The site on KefG, a bacterial ancillary protein of a glutathione-regulated potassium-efflux system, posed a mixed chemical problem. Its loops carried acidic side chains, histidines and prolines, next to a greasier patch of strand and helix. A binder had to cover the nonpolar surface while finding partners for the polar groups it took away from water.

Target sequence: MSFVLVVFVHPAVRRSRLNRSLRDAVRDLEGVRVHDLYETYPDFFIDVAAEQAVLREAGALVVQHPIYWYSCPALLKEWFDLVWQQGFAFGPGERALAGKPWVSAVSTGSQPGAYHPEGLHRFTLEEILRPFEATARLCGMTWQDPFVTHDAVGVSAEVVREIGQAYRRRLEALRDALKGP

Starting antibody Fv: VH: DVQLQESGPSLVKPSQTLSLTCSVTGDSIIYDGWSWIRKFPGNRLEYMGFVGYDGRTYYNPSLKSRISITRDTSKNQYYLDLNSVTTEDTATYYCANGARGYWGQGTLVTVSA VL: DIVLTQSPATLSVTPGNSVSLSCRASQSVSQYLHWYQQKSHESPRLLIKYAFQRVSGIPSRFSGSGSGTDFTLSINSVETEDFGMYFCQQSKELPLTFGGGTKLEIK

Predicted complex (target, then binder):
Amino acid sequence: MSFVLVVFVHPAVRRSRLNRSLRDAVRDLEGVRVHDLYETYPDFFIDVAAEQAVLREAGALVVQHPIYWYSCPALLKEWFDLVWQQGFAFGPGERALAGKPWVSAVSTGSQPGAYHPEGLHRFTLEEILRPFEATARLCGMTWQDPFVTHDAVGVSAEVVREIGQAYRRRLEALRDALKGP
Amino acid sequence: DVQLQESGPSLVKPSQTLSLTCSVTGDSIIYDGWSWIRKFPGNRLEYMGFVGYDGRTYYNPSLKSRISITRDTSKNQYYLDLNSVTTEDTATYYCANGARGYWGQGTLVTVSA
Amino acid sequence: DIVLTQSPATLSVTPGNSVSLSCRASQSVSQYLHWYQQKSHESPRLLIKYAFQRVSGIPSRFSGSGSGTDFTLSINSVETEDFGMYFCQQSKELPLTFGGGTKLEIK
């Protein structure tokens, strides 16, 4: 049975109520598997074969991380650099991820409103995510609209739970789309 | 708390320039985008444009070359100039920080001979 | 320009009942859809940002859902203070655009 793989990437998860809550909101869903990169590889020594194996099995990919410096935490970049090899992910060969949906699930917290077109960065967060979109397209994946939590610092626990429920609904929809006939 | 307040004339004659001032308190206008939005009779809202962090501007193409938005960071104010007005420019004009959802109280401007 | 179509134009409701307001975009706006309330002689008040993120100080009876082109504002157990106009607004791209509004009125 194909499943939704959530690659969860947060170097300081205890300090992020939002990212913990999002992970917790979906980790009990049937057909969803959460893979915590920083928990698995705190030393950055990535088992490439194991990562490629789980990617082959997954039917869809959700990449969940905070936005760090208009991008991602370092381990996610290392994971792409080492795991997403020519012949596996792109170029001639297997192309194991082709046809699979990609959803970026990201949060911002350091600059309220900064990713609004009128904000500090003059771009939506989807525009900032274009390197990930380009990666997905190179690998033949189907880029989906990101799930974005804006201005996450300082939100109440009640609002955090509401966001978690929205995230859960999004992943249920993604999982259900994999079931096909 | 951030507060925005529009000021300027309530009546402008056709062909003249409509000039409004937005005074901002509680935050510096240097660090964000600041916009003008108008509401026509009949409740239609139209985004007019903004002035941003480094003084760059965007103007709604529907207003073409008639609009100018400027700022004075020393006064913490930004401004709307709308040239060659007609009676179709009669509206309530708001200054706003759209990213954070802050709006002024609005000022009704009537364009009439 | 992205066109936002709100329906219904008017929604009559008895206080205590729940309602849903619809906003449809002419092309995907992803999550960049926001909901405002505007009562007579007041400025717009932001209720929900980015499709589902309720703004601090807004009652929990307000909630938002949807993504892409179809969005819903839900009000559970409408109170008399909720009557007025509701607008959706997209921030996916410039120019920012607004829906035509839904008037929520007492039945």
């Amino acid at each position: 049975m194909s499943f939704v793989l959530v690659v969860f990437v947060h170097p300081a998860v205890r300090r992020s109520r939002l990212n913990r809550s999002l992970r917790d909101a979906v980790r009990d869903l049937e057909g969803v598997r959460v893979h915590d990169l920083y928990e698995t590889y705190p030393d950055f020594f990535i088992d490439v074969a194991a990562e490629q194996a789980v990617l082959r099995e997954a039917g869809a990919l959700v990449v969940q991380h905070p936005i760090y410096w208009y991008s991602c935490p370092a381990l996610l970049k290392e994971w792409f650099d080492l795991v997403w090899q020519q012949g596996f992910a792109f170029g001639p060969g297997e192309r194991a991820l082709a046809g699979k949906p990609w959803v970026s699930a990201v949060s911002t917290g350091s600059q309220p409103g900064a990713y609004h077109p009128e904000g500090l960065h003059r771009f939506t967060l989807e525009e900032i995510l274009r390197p990930f979109e380009a990666t997905a397209r190179l690998c033949g994946m189907t880029w989906q609209d990101p799930f974005v939590t804006h201005d996450a610092v300082g939100v109440s626990a009640e609002v955090v739970r509401e966001i978690g429920q929205a995230y859960r609904r999004r992943l249920e929809a993604l999982r259900d789309a994999l079931k096909g006939p | 708390d951030v507060q925005l307040q529009e000021s300027g004339p309530s009546l402008v004659k056709p062909s003249q320039t409509l000039s409004l001032t937005c005074s901002v308190t509680g935050d510096s206008i240097i660090y964000d985008g600041w916009s003008w939005i108008r509401k026509f009779p009949g409740n239609r809202l139209e985004y007019m444009g903004f002035v941003g962090y480094d003084g760059r501007t965007y103007y709604n193409p529907s207003l073409k070359s008639r609009i100018s938005i400027t700022r004075d960071t020393s006064k913490n104010q930004y401004y709307l100039d709308l040239n060659s007005v007609t009676t179709e420019d009669t509206a309530t004009y708001y200054c706003a920080n759209g990213a954070r959802g802050y709006w002024g109280q609005g000022t009704l401007v009537t364009v009439s001979a | 320009d992205i066109v936002l179509t709100q329906s219904p134009a008017t929604l009559s409701v008895t206080p205590g009942n729940s309602v849903s307001l619809s906003c449809r975009a002419s092309q995907s706006v992803s999550q960049y859809l926001h909901w405002y309330q505007q009562k007579s002689h007041e400025s717009p008040r932001l209720l929900i940002k980015y499709a589902f993120q309720r703004v601090s100080g807004i009652p929990s009876r307000f909630s938002g859902s949807g993504s892409g082109t179809d969005f819903t504002l839900s009000i559970n157990s409408v109170e008399t203070e909720d009557f007025g106009m509701y607008f959706c607004q997209q921030s996916k791209e410039l120019p920012l655009t607004f829906g035509g509004g839904t008037k929520l009125e007492i039945k």

Binder residues carry H: for the heavy chain or L: for the light chain, while target residues have no prefix. Numbering is sequential along each chain. All structures and outcomes here were computed, and none was measured. Each trial was compared with the reference, the best design up to that point.

## Trial 1: H:R100→Y

With H:R100→Y, the binder was predicted to bind far worse. The CDR-H3 arginine had only grazed P112, yet the tyrosine variant could not be placed reliably on the target. So slight a contact did not explain the loss.

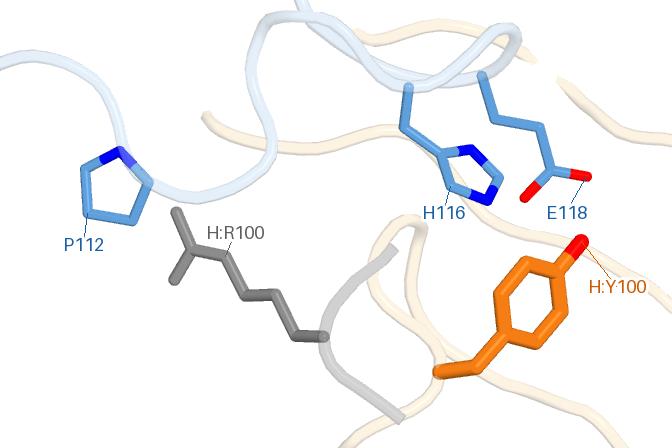
H:R100→Y laid onto the earlier design's pose, with the old side chain gray, the new one orange, and target residues P112, H116 and E118 blue. Only one of the repeated predictions is pictured each time, with dashes for its possible hydrogen bonds; the discussion ignores those that don't recur across predictions.

## Trial 2: H:D32→G

The H:D32→G form performed better than the reference in the prediction, and replaced it. Both residues at this CDR-H1 position merely brushed E118. Removing a negative charge near that glutamate may have eased repulsion, though the contacts showed no difference.

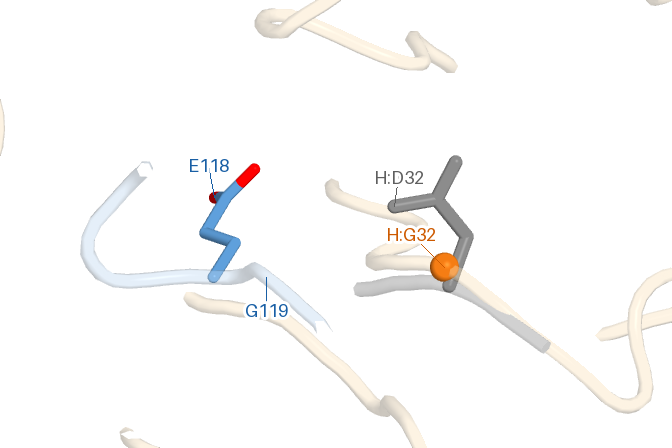
H:D32→G beside target residues E118 and G119.

## Trial 3: H:F50→V

When H:F50→V went into the binder, predicted affinity fell sharply. The CDR-H2 phenylalanine had rested against E118, and with valine no dependable binding arrangement emerged. The shorter, branched side chain probably could not fill the space left by the ring.

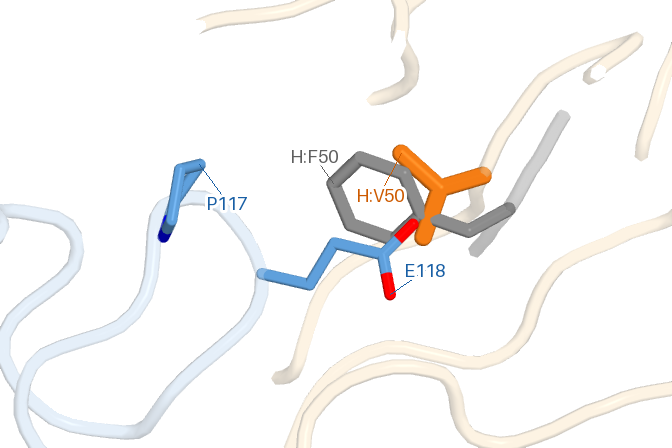
H:F50→V with target residues P117 and E118.

## Trial 4: L:Q53→L

The computed outcome of L:Q53→L was a large loss of binding. This CDR-L2 glutamine had lain against T149 and I163 while hydrogen-bonding to the H150 backbone. The variant's placement was uncertain, plausibly because leucine offered similar bulk with no way to make that bond.

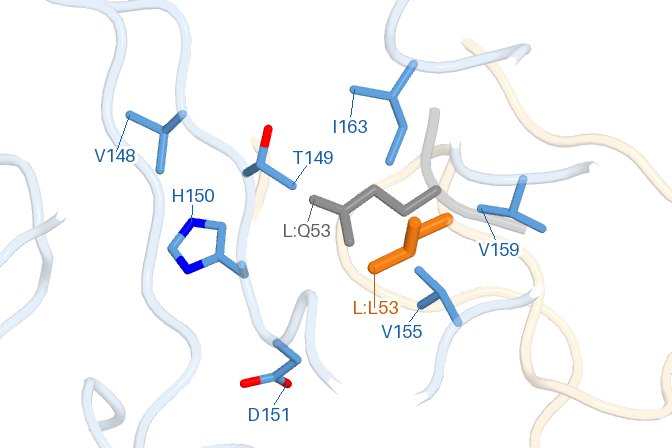
L:Q53→L among target residues including T149, H150 and I163.

## Trial 5: L:S91→Y

Once L:S91→Y was made, the binder was expected to bind better. Like serine, the CDR-L3 tyrosine touched H116, and it added a backbone hydrogen bond with that residue. Elsewhere, L:Y32 gained a hydrogen bond to the Y115 backbone and H:A99 lost contact with H116. The larger residue may have seated this target loop more favorably, and the variant became the reference.

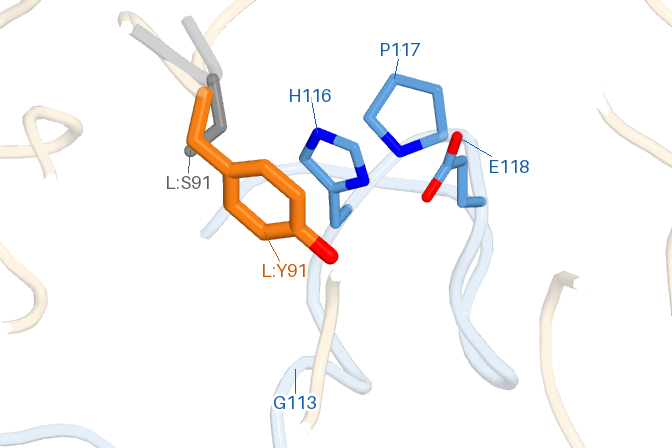
L:S91→Y with target residues G113, H116, P117 and E118.

## Trial 6: L:S30→K

Against the target, the L:S30→K form was modelled as far worse than the reference. The CDR-L1 serine had hydrogen-bonded to E126. Lysine can pair with glutamate, but no convincing complex resulted, suggesting that a short hydroxyl side chain fitted here better than a long, charged one.

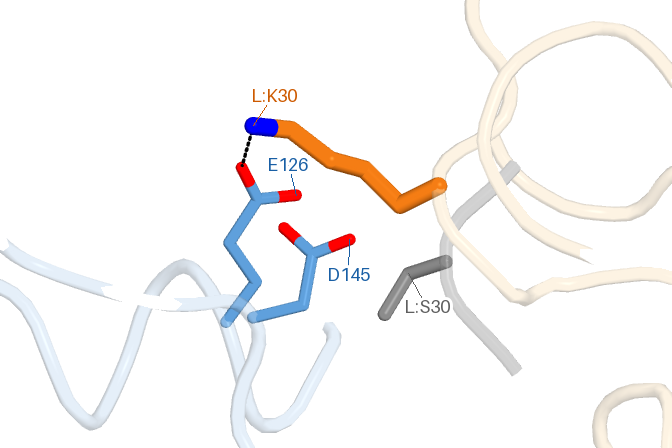
L:S30→K near target residues E126 and D145.

## Trial 7: L:Y50→M

Putting L:Y50→M into the binder sent computed affinity steeply down. The CDR-L2 tyrosine had leaned on H150, and methionine kept that contact while also reaching P112 and V148. L:K49 gained contacts with Q111 and P112, but the hydrogen bonds from L:S30 to E126 and from L:Y32 to the Y115 backbone disappeared. A flexible chain apparently could not stand in for the phenol ring, despite touching more residues.

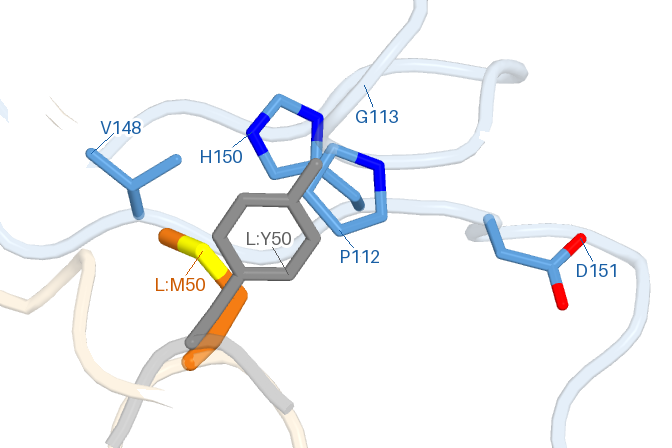
L:Y50→M with target residues including P112, V148 and H150.

## Trial 8: L:K92→Y

The predicted result of L:K92→Y was a severe loss of binding. This CDR-L3 lysine had formed a salt bridge with E126 in the starting design, but in the reference it only skimmed H116, P117 and T124. Tyrosine left the binder without a trustworthy placement. Lost charge or added bulk may have mattered, but those faint contacts gave no answer.

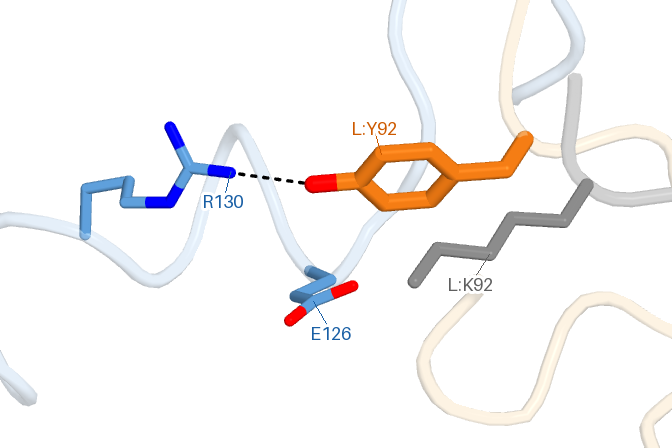
L:K92→Y with target residues E126 and R130.

## Trial 9: H:Y53→F

With H:Y53→F, the binder was predicted to bind about equally well. The CDR-H2 ring still lay against L120, so its hydroxyl seemed dispensable. Elsewhere, L:Q53 lost touch with I163. The reference kept its tyrosine.

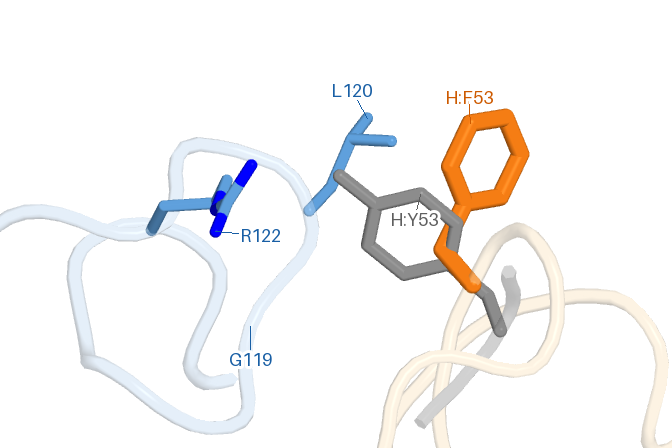
H:Y53→F beside target residues G119, L120 and R122.

## Trial 10: L:L96→Y

The L:L96→Y form outperformed the reference in the prediction and was carried forward. The CDR-L3 leucine had touched H116, whereas tyrosine lay against E118 and hydrogen-bonded to it. L:Y91 also gained a hydrogen bond to E118, and the H:Y53 backbone bonded to that glutamate's backbone, while H:Y47 let go of it. Tyrosine hydroxyls are good donors for a carboxylate, and this reorganized network probably accounted for the gain.

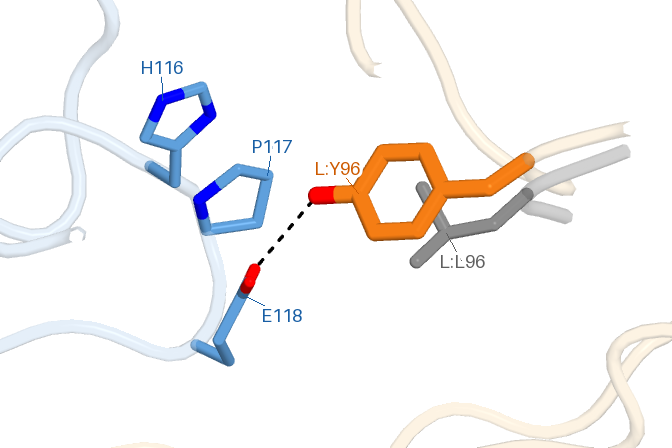
L:L96→Y with target residues H116, P117 and E118.

## Trial 11: L:Y50→T

When L:Y50→T was introduced, modelled affinity dropped a long way. In the current reference, the tyrosine both covered H150 and hydrogen-bonded to H116. Threonine did neither and met P112 instead, while L:Y32 also came off H150. Its hydroxyl likely sat on too short a side chain to substitute.

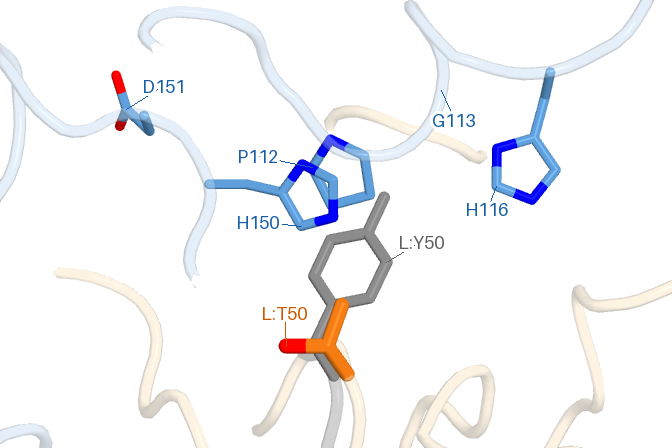
L:Y50→T among target residues including P112, H116 and H150.

## Trial 12: H:Y58→R

The outcome of H:Y58→R was a large predicted loss of binding. This CDR-H2 tyrosine had made no lasting contact with the target, yet the arginine variant found no reliable fit. The contacts left this unexplained, although the ring may have supported neighboring binder residues.

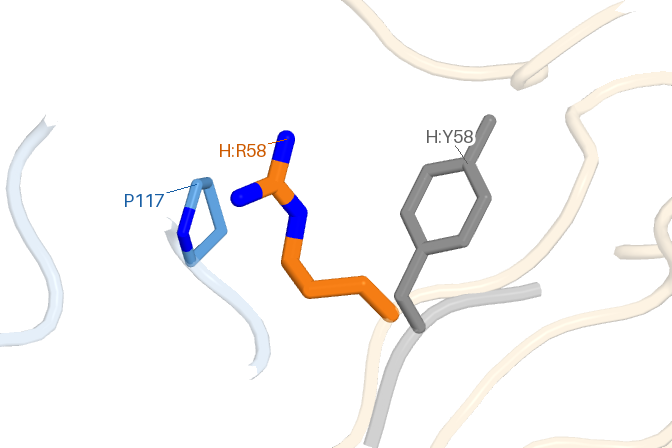
H:Y58→R with target residue P117.

## Trial 13: L:Q53→S

After L:Q53→S, the binder was expected to bind worse. Serine lost the T149 contact and the bond to the H150 backbone, and hardly reached I163. New contacts from L:S28 and L:S30 to D145 did not make up the difference. Together with the leucine result, this suggested a need for both length and polarity.

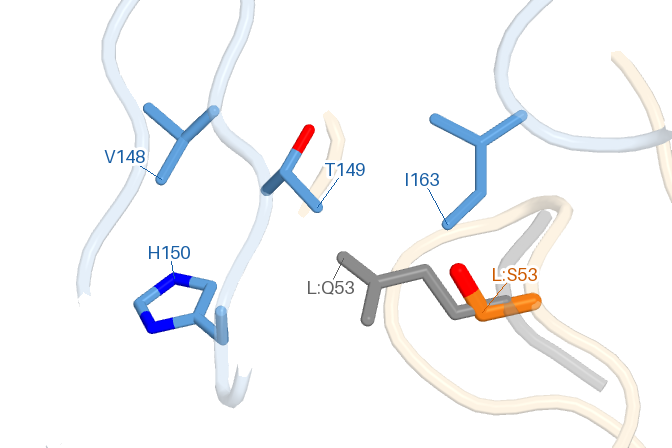
L:Q53→S with target residues V148, T149, H150 and I163.

## Trial 14: H:Y53→S

The H:Y53→S form was computed to perform on a par with the reference, which stayed unchanged. Serine gave up the L120 contact but kept the backbone-to-backbone hydrogen bond with E118. Since phenylalanine was also tolerated, the side chain here appeared to contribute little.

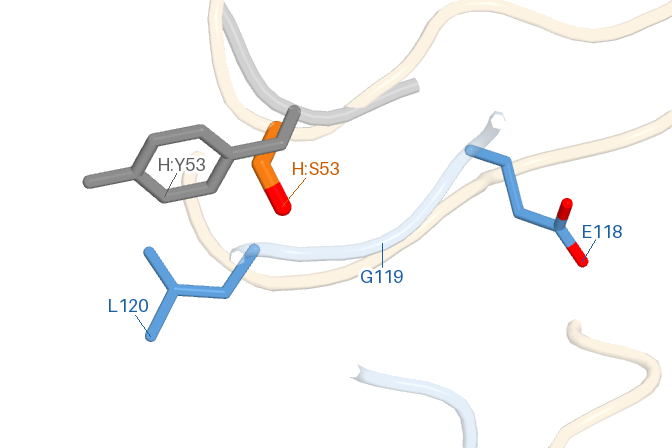
H:Y53→S beside target residues E118, G119 and L120.

## Trial 15: H:R100→A

When H:R100→A went in, predicted affinity fell. The arginine by now sat against P112, whereas alanine made no persistent contact with the target. L:Y32 gained a hydrogen bond to H150, apparently too little to compensate for removing the long side chain.

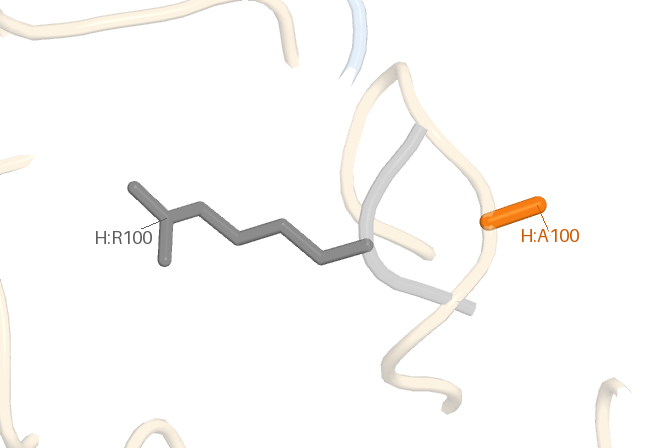
H:R100→A with the old binder laid onto the new pose and no target residue close enough to draw.

## Trial 16: L:Y50→F

The modelled outcome of L:Y50→F was a heavy loss of binding. Phenylalanine retained the ring that had covered H150 but lacked the hydroxyl to bond with H116, and the complex became uncertain. Alongside methionine and threonine, this implied that the position needed ring and hydroxyl together.

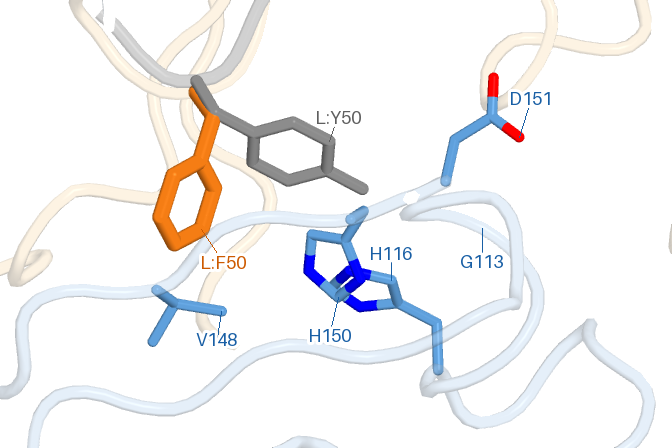
L:Y50→F with target residues including H116, H150 and D151.

## Trial 17: H:R100→V

With H:R100→V, the binder was predicted to bind far worse. Arginine had contacted P112, and the valine variant could not be positioned with confidence. Tyrosine, alanine and valine all lacked arginine's charge and flexible reach, either of which may have mattered at this acidic site.

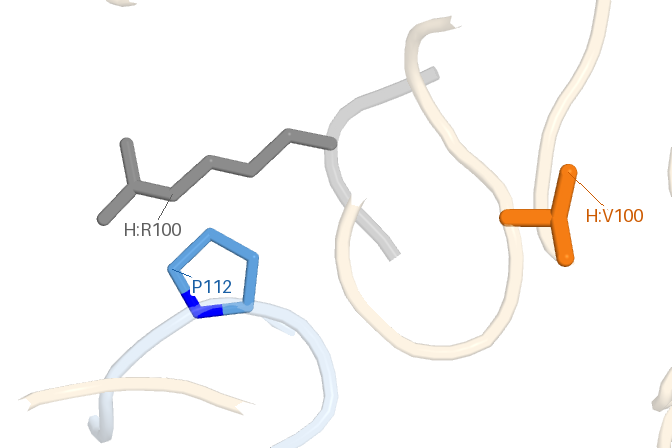
H:R100→V laid onto the earlier design's pose, with target residue P112.

## The final design

The best design overall came from trial 10 and carried H:D32→G + L:S91→Y + L:L96→Y. It was predicted to bind far better than the start, with a confidently modelled interface.

Final sequence: VH: DVQLQESGPSLVKPSQTLSLTCSVTGDSIIYGGWSWIRKFPGNRLEYMGFVGYDGRTYYNPSLKSRISITRDTSKNQYYLDLNSVTTEDTATYYCANGARGYWGQGTLVTVSA VL: DIVLTQSPATLSVTPGNSVSLSCRASQSVSQYLHWYQQKSHESPRLLIKYAFQRVSGIPSRFSGSGSGTDFTLSINSVETEDFGMYFCQQYKELPYTFGGGTKLEIK

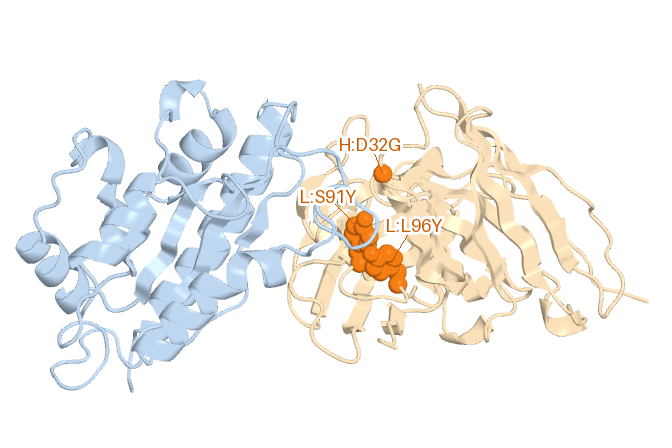
The whole final complex, with the target pale blue, the binder pale orange, and side chains that differ from the start as orange spheres.

Around the target loop from H116 to E118, the predictions favored aromatic side chains, especially those able to donate hydrogen bonds. L:Y91 and L:Y96 bonded to E118, H:F50 lay against P117 and E118, and L:Y50 linked H116 with H150. Near E118, glycine was preferred to aspartate at H:32.

Along the strand and helix, they favored a long polar residue at L:53, where glutamine reached the H150 backbone. L:F52 covered F147, I163 and A166, while L:K49 and L:R54 formed salt bridges with D151 and E162 respectively, though none of these three was mutated.

The side chain at H:53 tolerated change. Elsewhere, the predictions argued against shrinking H:F50, removing the ring or hydroxyl of L:Y50, shortening L:Q53 or making it nonpolar, and placing lysine at L:30. They also favored keeping H:R100, H:Y58 and L:K92, whose sparse or absent target contacts were a poor guide to the cost of replacing them.